Biochemist: How does a helix grip a surface where greasy methionines and leucines lie among charged side chains and loops with exposed backbone? It has to cover the hydrocarbon without leaving polar groups buried and unpaired. Our target is a tellurite resistance protein from Alphaproteobacteria, and our design is a 63-residue minibinder.

Target: MTIASGLEVTLSPQEALIYTMVLASAVDTSVKDEELRTMSGIVRGLPAFDGFDPDGVPGAVESCMQLISSGEHGVEEAIAVIRNSLPPKLRETAYALALDVIAADGKAEQEELRLLEMLRHRLDIDRLVAAGIERGARARWTRA

Starting binder: NDSEEEEAALLRAYERAYNSTRRKLQREAAAHGPDSPEAKAYRRALIRIRLVYQVKLWLIRHA

This is the structural model for those sequences.
């Protein structure tokens, strides 16, 4: 971990992915338990989290919530920390995970769609690539 | 001004939710102690209410 002037915070790649999921969850207050369950399943089941202790998830979630809720600039700080800490190869992974968290309870509301568009832009994800990820998420979350 | 109306409505909704939940926490802590499962849940809810407010406010301001 490197600390630079101006209190720059650097996360592990896995912590950056967790921060992304927390940010995505913050638009919908009605289904908090389902989103947390989805995050736990993701951490346990994906190669991006190999070697990450699942017991560290609550602490990472708490840190993210405190940062975002800290004031007027908290969301911008959280996005900056995510971008600074997230390896470029995991940007599409982060977008896919944000989608999974939002989709866990069915359809996304307008505010969730705006957040996803902001994330796509801030993570420098091509529009066509994002559309493919969105299509895949619909396929995985479709009910029988 | 549509943005000002949206922010004012958001602030009112936030204040109602935060104060309602804070009162529930106060009653629960008085009745069953500050560490009851329900008191802990209300404290988490207060943090989430503020989190949601900050994110929604940010979305309005950057729309």
């Amino acid at each position: 971990m490197t600390i630079a002037s101006g209190l720059e915070v650097t996360l592990s790649p896995q912590e950056a992915l967790i921060y992304t999921m927390v940010l995505a969850s913050a638009v919908d207050t009605s289904v908090k338990d389902e989103e947390l369950r989805t995050m736990s399943g993701i951490v346990r089941g994906l190669p991006a989290f190999d070697g990450f202790d699942p017991d560290g998830v609550p602490g990472a979630v708490e840190s993210c919530m405190q940062l975002i809720s800290s004031g007027e600039h908290g969301v911008e700080e959280a996005i900056a920390v995510i971008r600074n800490s997230l390896p470029p190869k995991l940007r599409e992974t982060a977008y896919a995970l944000a989608l999974d968290v939002i989709a866990a309870d069915g359809k996304a509301e307008q505010e969730e769609l705006r957040l996803l568009e902001m994330l796509r832009h801030r993570l420098d994800i091509d529009r066509l690539v994002a559309a493919g990820i969105e299509r895949g998420a619909r396929a995985r979350w479709t009910r029988a | 001004n549509d943005s000002e109306e949206e922010e004012a409505a958001l602030l009112r909704a936030y204040e109602r939710a935060y104060n309602s939940t804070r009162r529930k926490l106060q009653r629960e802590a008085a009745a069953h102690g500050p560490d009851s499962p329900e008191a802990k849940a209300y404290r988490r809810a207060l943090i989430r209410i503020r989190l949601v407010y900050q994110v929604k406010l940010w979305l309005i301001r950057h729309a």

Structural biologist: Every structure and binding outcome here is a computer prediction, not a measurement. The binder starts out docked by its second helix. Its Arg48 hydrogen-bonds to target backbone, its Leu51 and Trp58 cover nonpolar patches, and its Lys56 pairs with target Glu111. Substitutions always go into the best binder so far, the incumbent, and the contact partners I name belong to the target.

Biochemist: Is binding better after p.Arg44Ile and p.His62Asn, or not?

Structural biologist: Both lie on the second helix, where Arg44 has no lasting partner and His62 grazes Glu76. Better, yes, as predicted, so both carry forward. Ile44 just reaches Met65, and Asn62 brushes Glu76, Met118 and Arg122. Such light contacts leave the gain unexplained.

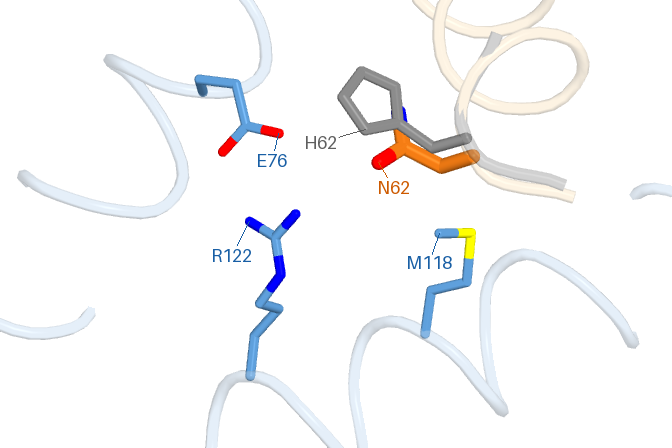
Binder p.His62Asn near target Glu76, Met118 and Arg122, with the old side chain gray, the new one orange and target residues blue. These views use one predicted model apiece and draw its polar contacts as dashes; some don't hold up in repeat predictions, and the text doesn't count them.

Biochemist: Would p.Gln54Asp with p.Asn62Ile strengthen the grip?

Structural biologist: Gln54 rests against Ile68, while Asn62 has those light contacts. No, the modelled grip weakens, and the incumbent stays. Asp54 hydrogen-bonds to Ser69 and Ile62 meets Met118, but binder Arg50 loses Ser69. A carboxylate near target Glu72 may be unwelcome, though either substitution could be responsible.

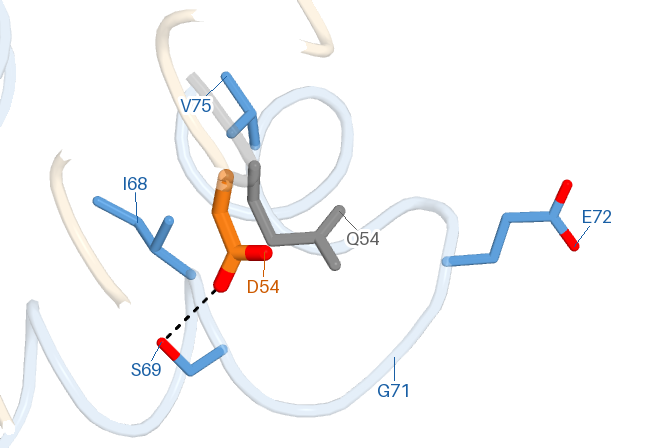
Binder p.Gln54Asp beside target Ile68, Ser69 and Glu72.

Biochemist: Do p.Leu51Ile and p.Leu59Gly reduce affinity?

Structural biologist: Leu51 nestles among Ala26, Met65 and Ile68; Leu59 lies against Glu111, Arg114 and Leu115. Yes, predicted affinity decreases. No reliable bound arrangement emerges, so contacts cannot tell us why. Glycine removes a nonpolar side chain and tends to destabilize helices, which may contribute.

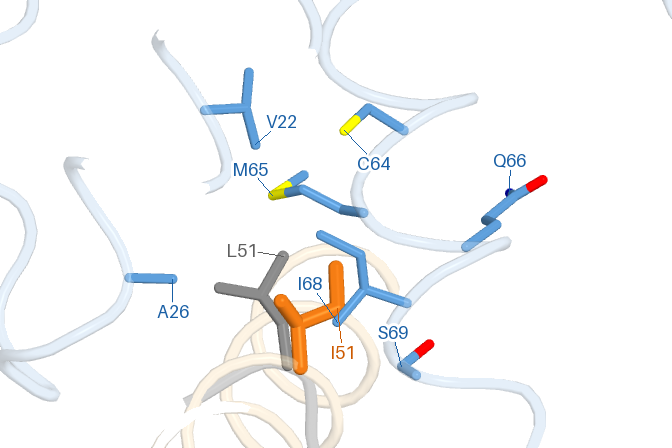
Binder p.Leu51Ile, overlaid on the earlier pose, near target Ala26, Met65 and Ile68.

Biochemist: Tighter or looser after p.Leu51Ile with p.Lys56Phe?

Structural biologist: Leu51 occupies that same patch, and Lys56 forms a salt bridge with Glu111. Looser, in the prediction. The binder docks differently, with Ile51 against Ala26, Thr29, Ser30 and Val31, and Phe56 against Ile18, Val22, Val57 and Val61. Losing the charge pair could let the helix seek another greasy surface.

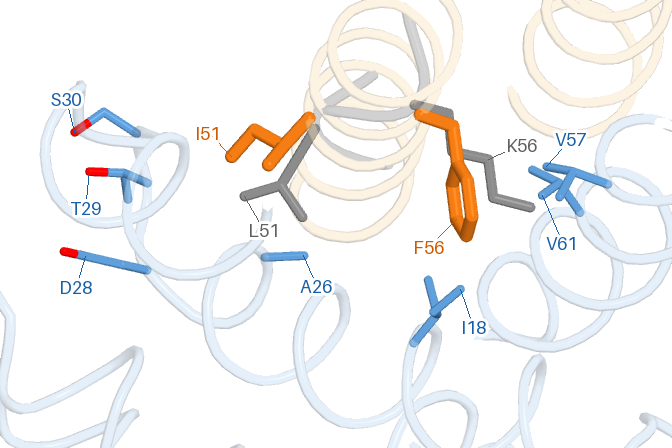
Binder p.Leu51Ile and p.Lys56Phe near target Ile18, Ala26 and Val57, with the earlier binder overlaid on this pose.

Biochemist: Does the variant with p.Trp58Tyr and p.Ala63Ser lose affinity?

Structural biologist: Trp58 covers Val75, Glu76, Ile79 and Met118 and hydrogen-bonds to Glu76; the terminal Ala63 skims Arg114. No, it gains predicted affinity and becomes the incumbent. Tyr58 keeps Val75 and Ile79 and hydrogen-bonds to both Glu76 and Arg122, as a hydroxyl can donate and accept. Ser63 settles against Arg114, binder Glu6 forms a salt bridge with that arginine, and binder Leu59 reaches Met118. Neither substitution can take sole credit.

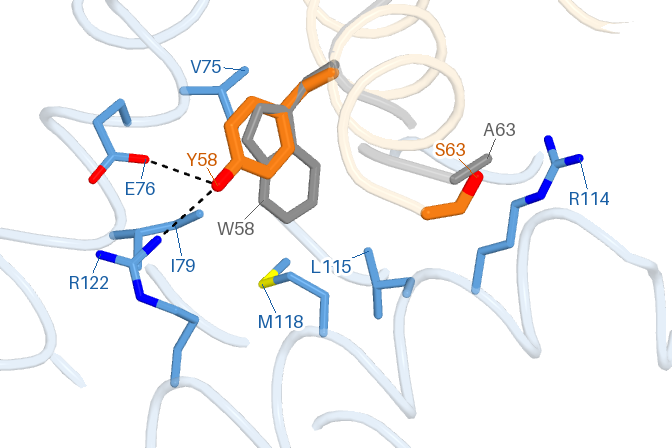
Binder p.Trp58Tyr and p.Ala63Ser with target Glu76, Arg114 and Arg122.

Biochemist: How does p.Leu51Met compare with the incumbent?

Structural biologist: Leu51 still touches Ala26, Met65 and Ile68. The variant is predicted to outperform the incumbent and replaces it. Met51 keeps those partners and adds Val22, suggesting that a longer, flexible chain fits this nonpolar hollow better. Nearby, binder Ile47 gains Gln66, while binder Arg48 gains Met65 but gives up a hydrogen bond to Ser25.

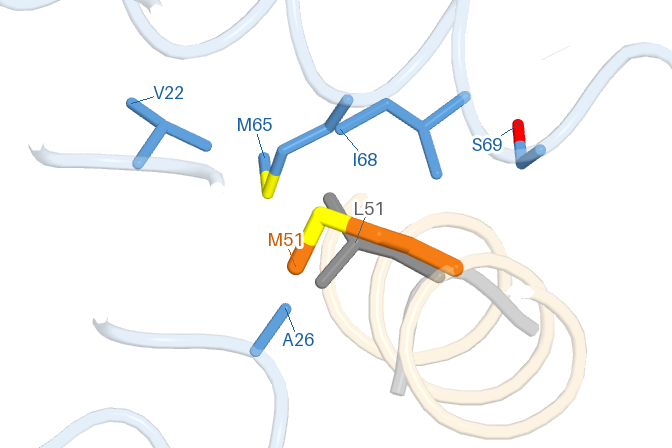
Binder p.Leu51Met among target Val22, Ala26, Met65 and Ile68.

Biochemist: Is binding better after p.Glu6Asp and p.Tyr58Leu, or not?

Structural biologist: Glu6, on the first helix, now only grazes Arg114. Tyr58 covers Val75, Ile79 and Met118 and bonds to Glu76 and Arg122. Predicted binding is worse. Asp6 has no stable partner, and Leu58 touches Val75, Glu76 and Met118 without hydrogen bonds. Losing the ring and its polar tip is a plausible cause.

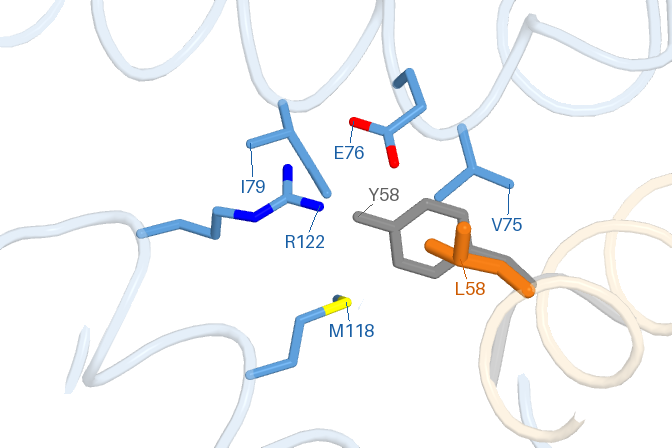
Binder p.Tyr58Leu facing target Glu76, Ile79 and Arg122.

Biochemist: Would p.Arg50Asn with p.Leu59Asn strengthen the grip?

Structural biologist: Arg50 leans on Ser69, and Leu59 on Arg114 and Leu115. No, the computed grip weakens greatly, with no dependable docking to inspect. Asparagine is short, polar and a poor helix former, so both packing and helix stability may suffer.

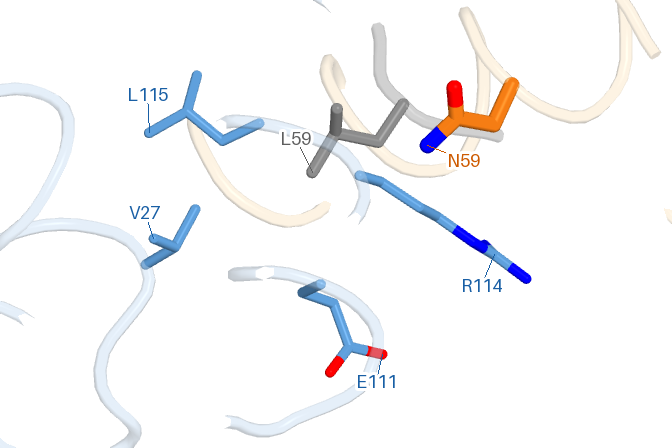
Binder p.Leu59Asn near target Glu111, Arg114 and Leu115.

Biochemist: Do p.Arg48Gln and p.Arg50Leu reduce affinity?

Structural biologist: Arg48 hydrogen-bonds to the backbone of Ser25, Asp28 and Thr29 and lies along Ser30, Val31 and Met65; Arg50 touches Ser69. Yes, modelled affinity decreases. Leu50 keeps Ser69, but Gln48 retains only Met65. Glutamine probably lacks the reach and the spread of donors needed to hold the target loop.

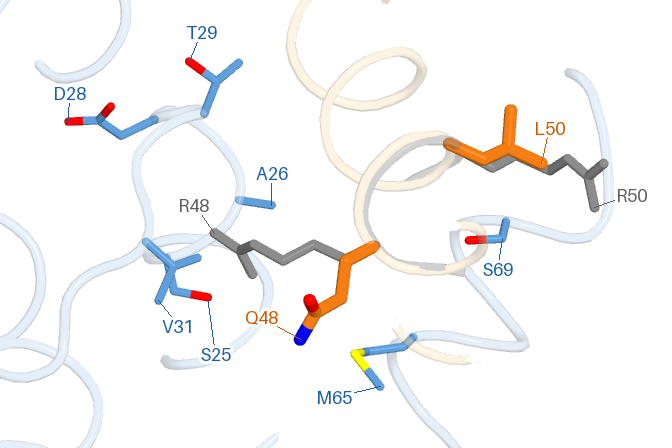
Binder p.Arg48Gln and p.Arg50Leu with target Ser25, Asp28, Thr29 and Ser69.

Biochemist: Tighter or looser after p.Gln54Asn and p.Leu59Gln?

Structural biologist: Gln54 skims the stretch from Ile68 to Val75, and Leu59 presses on Arg114 and Leu115. Much looser, by prediction. The binder repositions, with Asn54 bonding to the backbone of Ala26, Thr29 and Ser30, and Gln59 hardly reaching Ser69. A polar residue at 59 may remove a hydrophobic anchor.

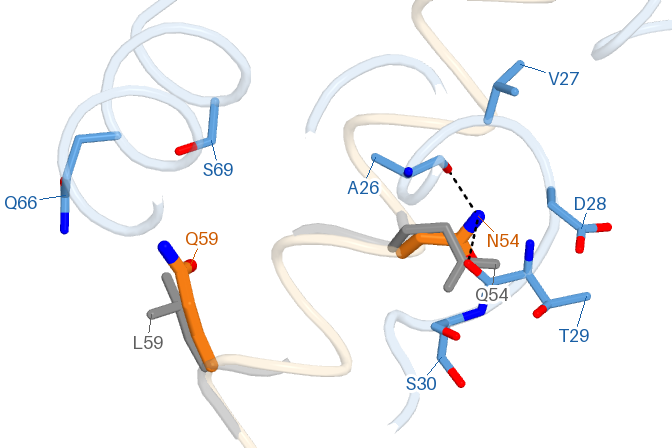
Binder p.Gln54Asn and p.Leu59Gln near target Ala26, Thr29 and Ser69, with the earlier binder overlaid on this pose.

Biochemist: Does the variant with p.Arg50Lys and p.Tyr58Trp lose affinity?

Structural biologist: Arg50 meets Ser69, and Tyr58 links Glu76 and Arg122 over its nonpolar patch. No, predicted affinity is about preserved, and the incumbent stays. Lys50 keeps Ser69. Trp58 covers the patch and bonds to Glu76 but not Arg122, while binder Arg61 pairs with Glu72. Either ring seems serviceable, which cautions against crediting tyrosine alone for the earlier gain.

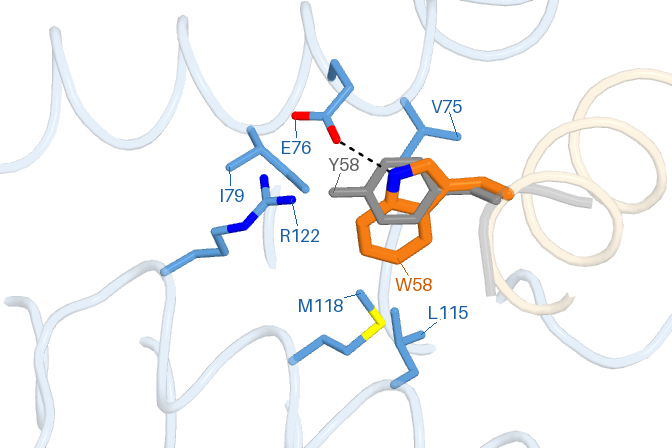
Binder p.Tyr58Trp beside target Glu76, Ile79, Met118 and Arg122.

Biochemist: How does p.Lys56Tyr fare against the incumbent?

Structural biologist: Lys56 lies against Val27 and makes its salt bridge with Glu111. The variant is expected to underperform by a wide margin. The binder shifts, placing Tyr56 on Ile18, Val22, Val57 and Val61, just where phenylalanine goes. This lone substitution suggests that lysine helps set the orientation, whereas an aromatic ring favors a competing patch.

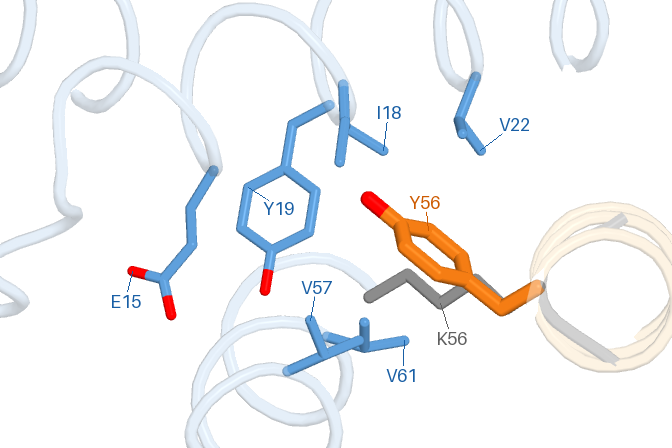
Binder p.Lys56Tyr near target Ile18, Val22, Val57 and Val61, with the earlier binder overlaid on this pose.

Biochemist: Is binding better after p.Arg50Met and p.Gln54Phe, or not?

Structural biologist: Arg50 rests on Ser69, and Gln54 lightly brushes that serine and its surroundings. Predicted binding is far worse. No trustworthy placement emerges, so the cause is unclear, and I cannot separate these two polar-to-nonpolar changes.

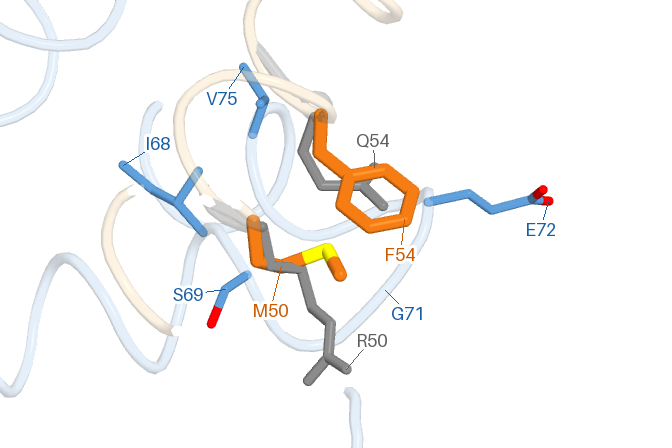
Binder p.Arg50Met and p.Gln54Phe, overlaid on the earlier pose, near target Ile68, Ser69 and Glu72.

Biochemist: Would p.Arg48His with p.Leu59Phe strengthen the grip?

Structural biologist: Arg48 holds the backbone of Ser25, Asp28 and Thr29; Leu59 contacts Arg114 and Leu115. No, the predicted grip weakens. Phe59 keeps both partners and adds Met118, but His48 merely touches Val31 and Met65. Binder Lys56 also loses packing, and binder Tyr58 leaves Ile79. The missing backbone bonds probably matter, though the larger ring at 59 could also disturb its neighbors.

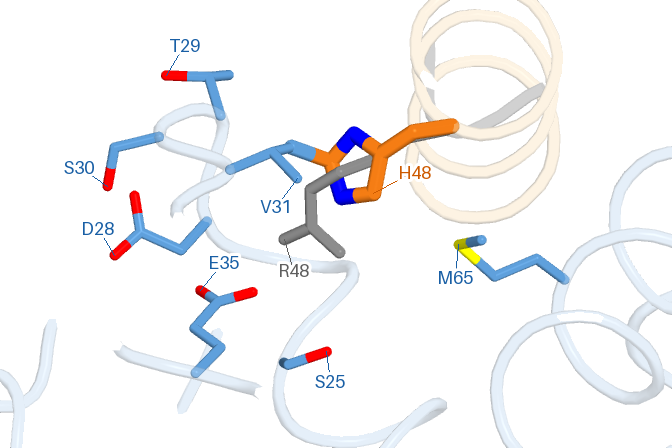
Binder p.Arg48His beside target Ser25, Asp28, Thr29 and Val31.

Biochemist: Do p.Val52Ile and p.Gln54Phe reduce affinity?

Structural biologist: Val52 sits against Ala26, Asp28 and Thr29, while Gln54 makes only glancing contacts around Ser69. No, computed affinity seems steady, and the incumbent stays. Ile52 keeps only Ala26, Phe54 lies on Ser69, Gly71 and Glu72, and binder Arg50 bonds to Ser69's backbone. Gains and losses may cancel. Phe54 is tolerated here, so its earlier result may depend on replacing Arg50.

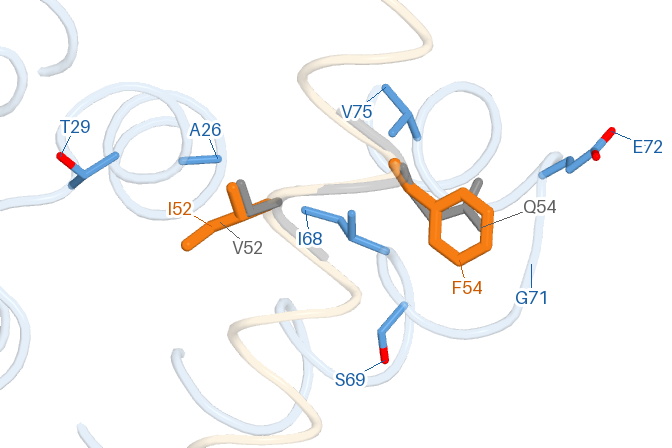
Binder p.Val52Ile and p.Gln54Phe with target Ala26, Ser69, Gly71 and Glu72.

Biochemist: Tighter or looser after p.Arg48Ser and p.Leu59Ala?

Structural biologist: Arg48 grips the loop around Asp28, and Leu59 meets Arg114 and Leu115. Far looser, as modelled. The binder adopts another orientation, with Ser48 on Met39 and Ala59 just reaching Ser69. Shortening both side chains probably releases anchors at opposite ends of the interface.

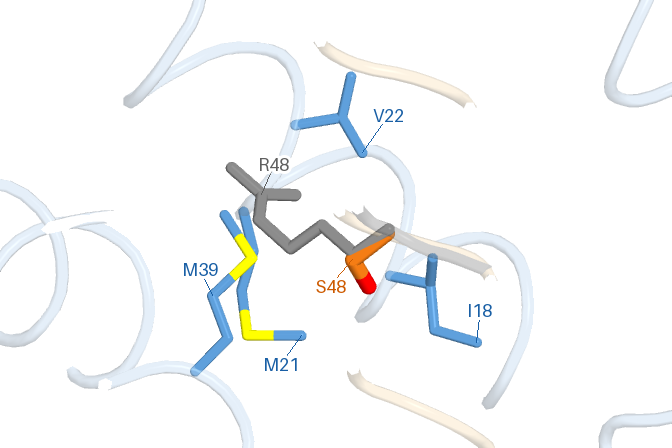
Binder p.Arg48Ser near target Met21, Val22 and Met39, with the earlier binder overlaid on this pose.

Biochemist: Does the variant with p.Tyr58Leu and p.Leu59Tyr lose affinity?

Structural biologist: Tyr58 bonds to Glu76 and Arg122, while Leu59 lies on Arg114 and Leu115. Yes, much predicted affinity is lost, and the docking is too uncertain to interpret. The swap preserves composition, so where the ring sits appears to matter.

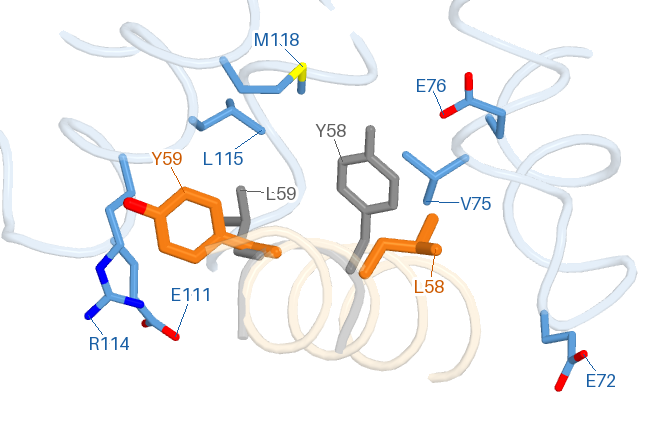
Binder p.Tyr58Leu and p.Leu59Tyr, overlaid on the earlier pose, near target Glu76, Arg114 and Leu115.

Biochemist: How do p.Ile49Glu and p.Met51Trp compare with the incumbent?

Structural biologist: Ile49 has no persistent partner; Met51 fits among Val22, Ala26, Met65 and Ile68. The variant is predicted to fall far short. Trp51 keeps those contacts and adds Ser25, while Glu49 finds no steady partner. Binder Arg48 loses Val31 and approaches the like-charged target Lys32. The bulky indole may push the helix out of place, though glutamate could also unsettle the binder itself.

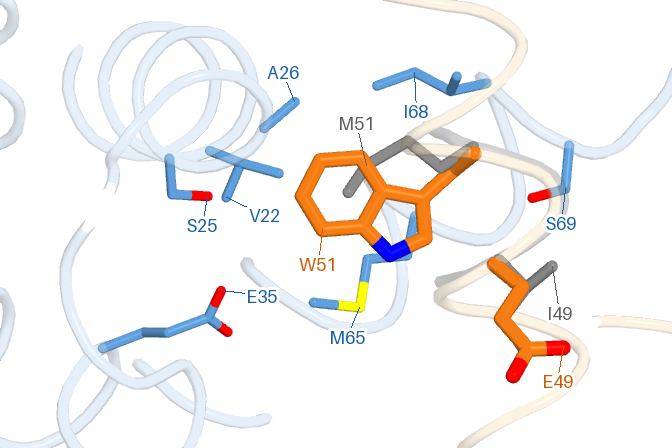
Binder p.Ile49Glu and p.Met51Trp with target Val22, Ser25, Met65 and Ile68.

Biochemist: Which design comes out best overall?

Structural biologist: The one carrying p.Arg44Ile, p.Leu51Met, p.Trp58Tyr, p.His62Asn and p.Ala63Ser. It is predicted to bind far better than the starting binder, with a confidently modelled interface.

Final binder: NDSEEEEAALLRAYERAYNSTRRKLQREAAAHGPDSPEAKAYRIALIRIRMVYQVKLYLIRNS

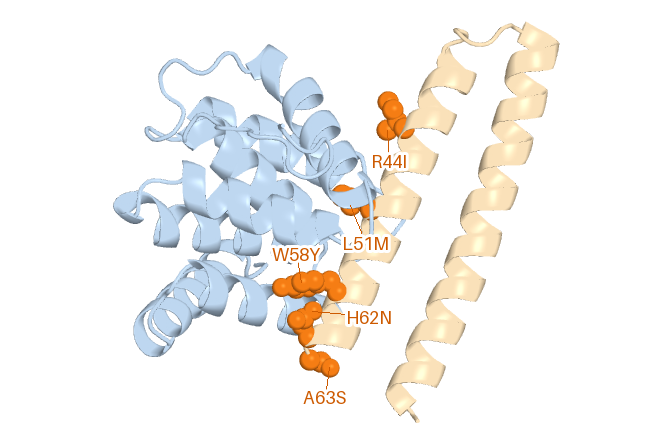
The final complex, with the target pale blue, the binder pale orange and side chains that differ from the start as orange spheres.

Biochemist: What does this target want from a binder?

Structural biologist: The predictions favor a helix with a nonpolar center held between polar anchors. On the binder, that means arginine at 48 to reach the target loop's backbone, flexible methionine at 51 for the hollow by target Val22, and lysine at 56 opposite target Glu111. Position 58 suits a hydrogen-bonding aromatic, tyrosine or tryptophan, and 59 suits leucine against target Arg114 and Leu115. Binder Ile47, Val52 and Val55 complete the packing, while positions 50 and 54 accept some changes, depending on their company.

The predictions disfavor shorter residues at 48, aromatics at 56, leucine at 58, and tiny or polar residues at 59. Variants with isoleucine or tryptophan at 51, or a ring at 59, also fare worse. Only positions 51 and 56 are changed in isolation, so the best-supported preferences are methionine in the hollow and lysine at the salt bridge.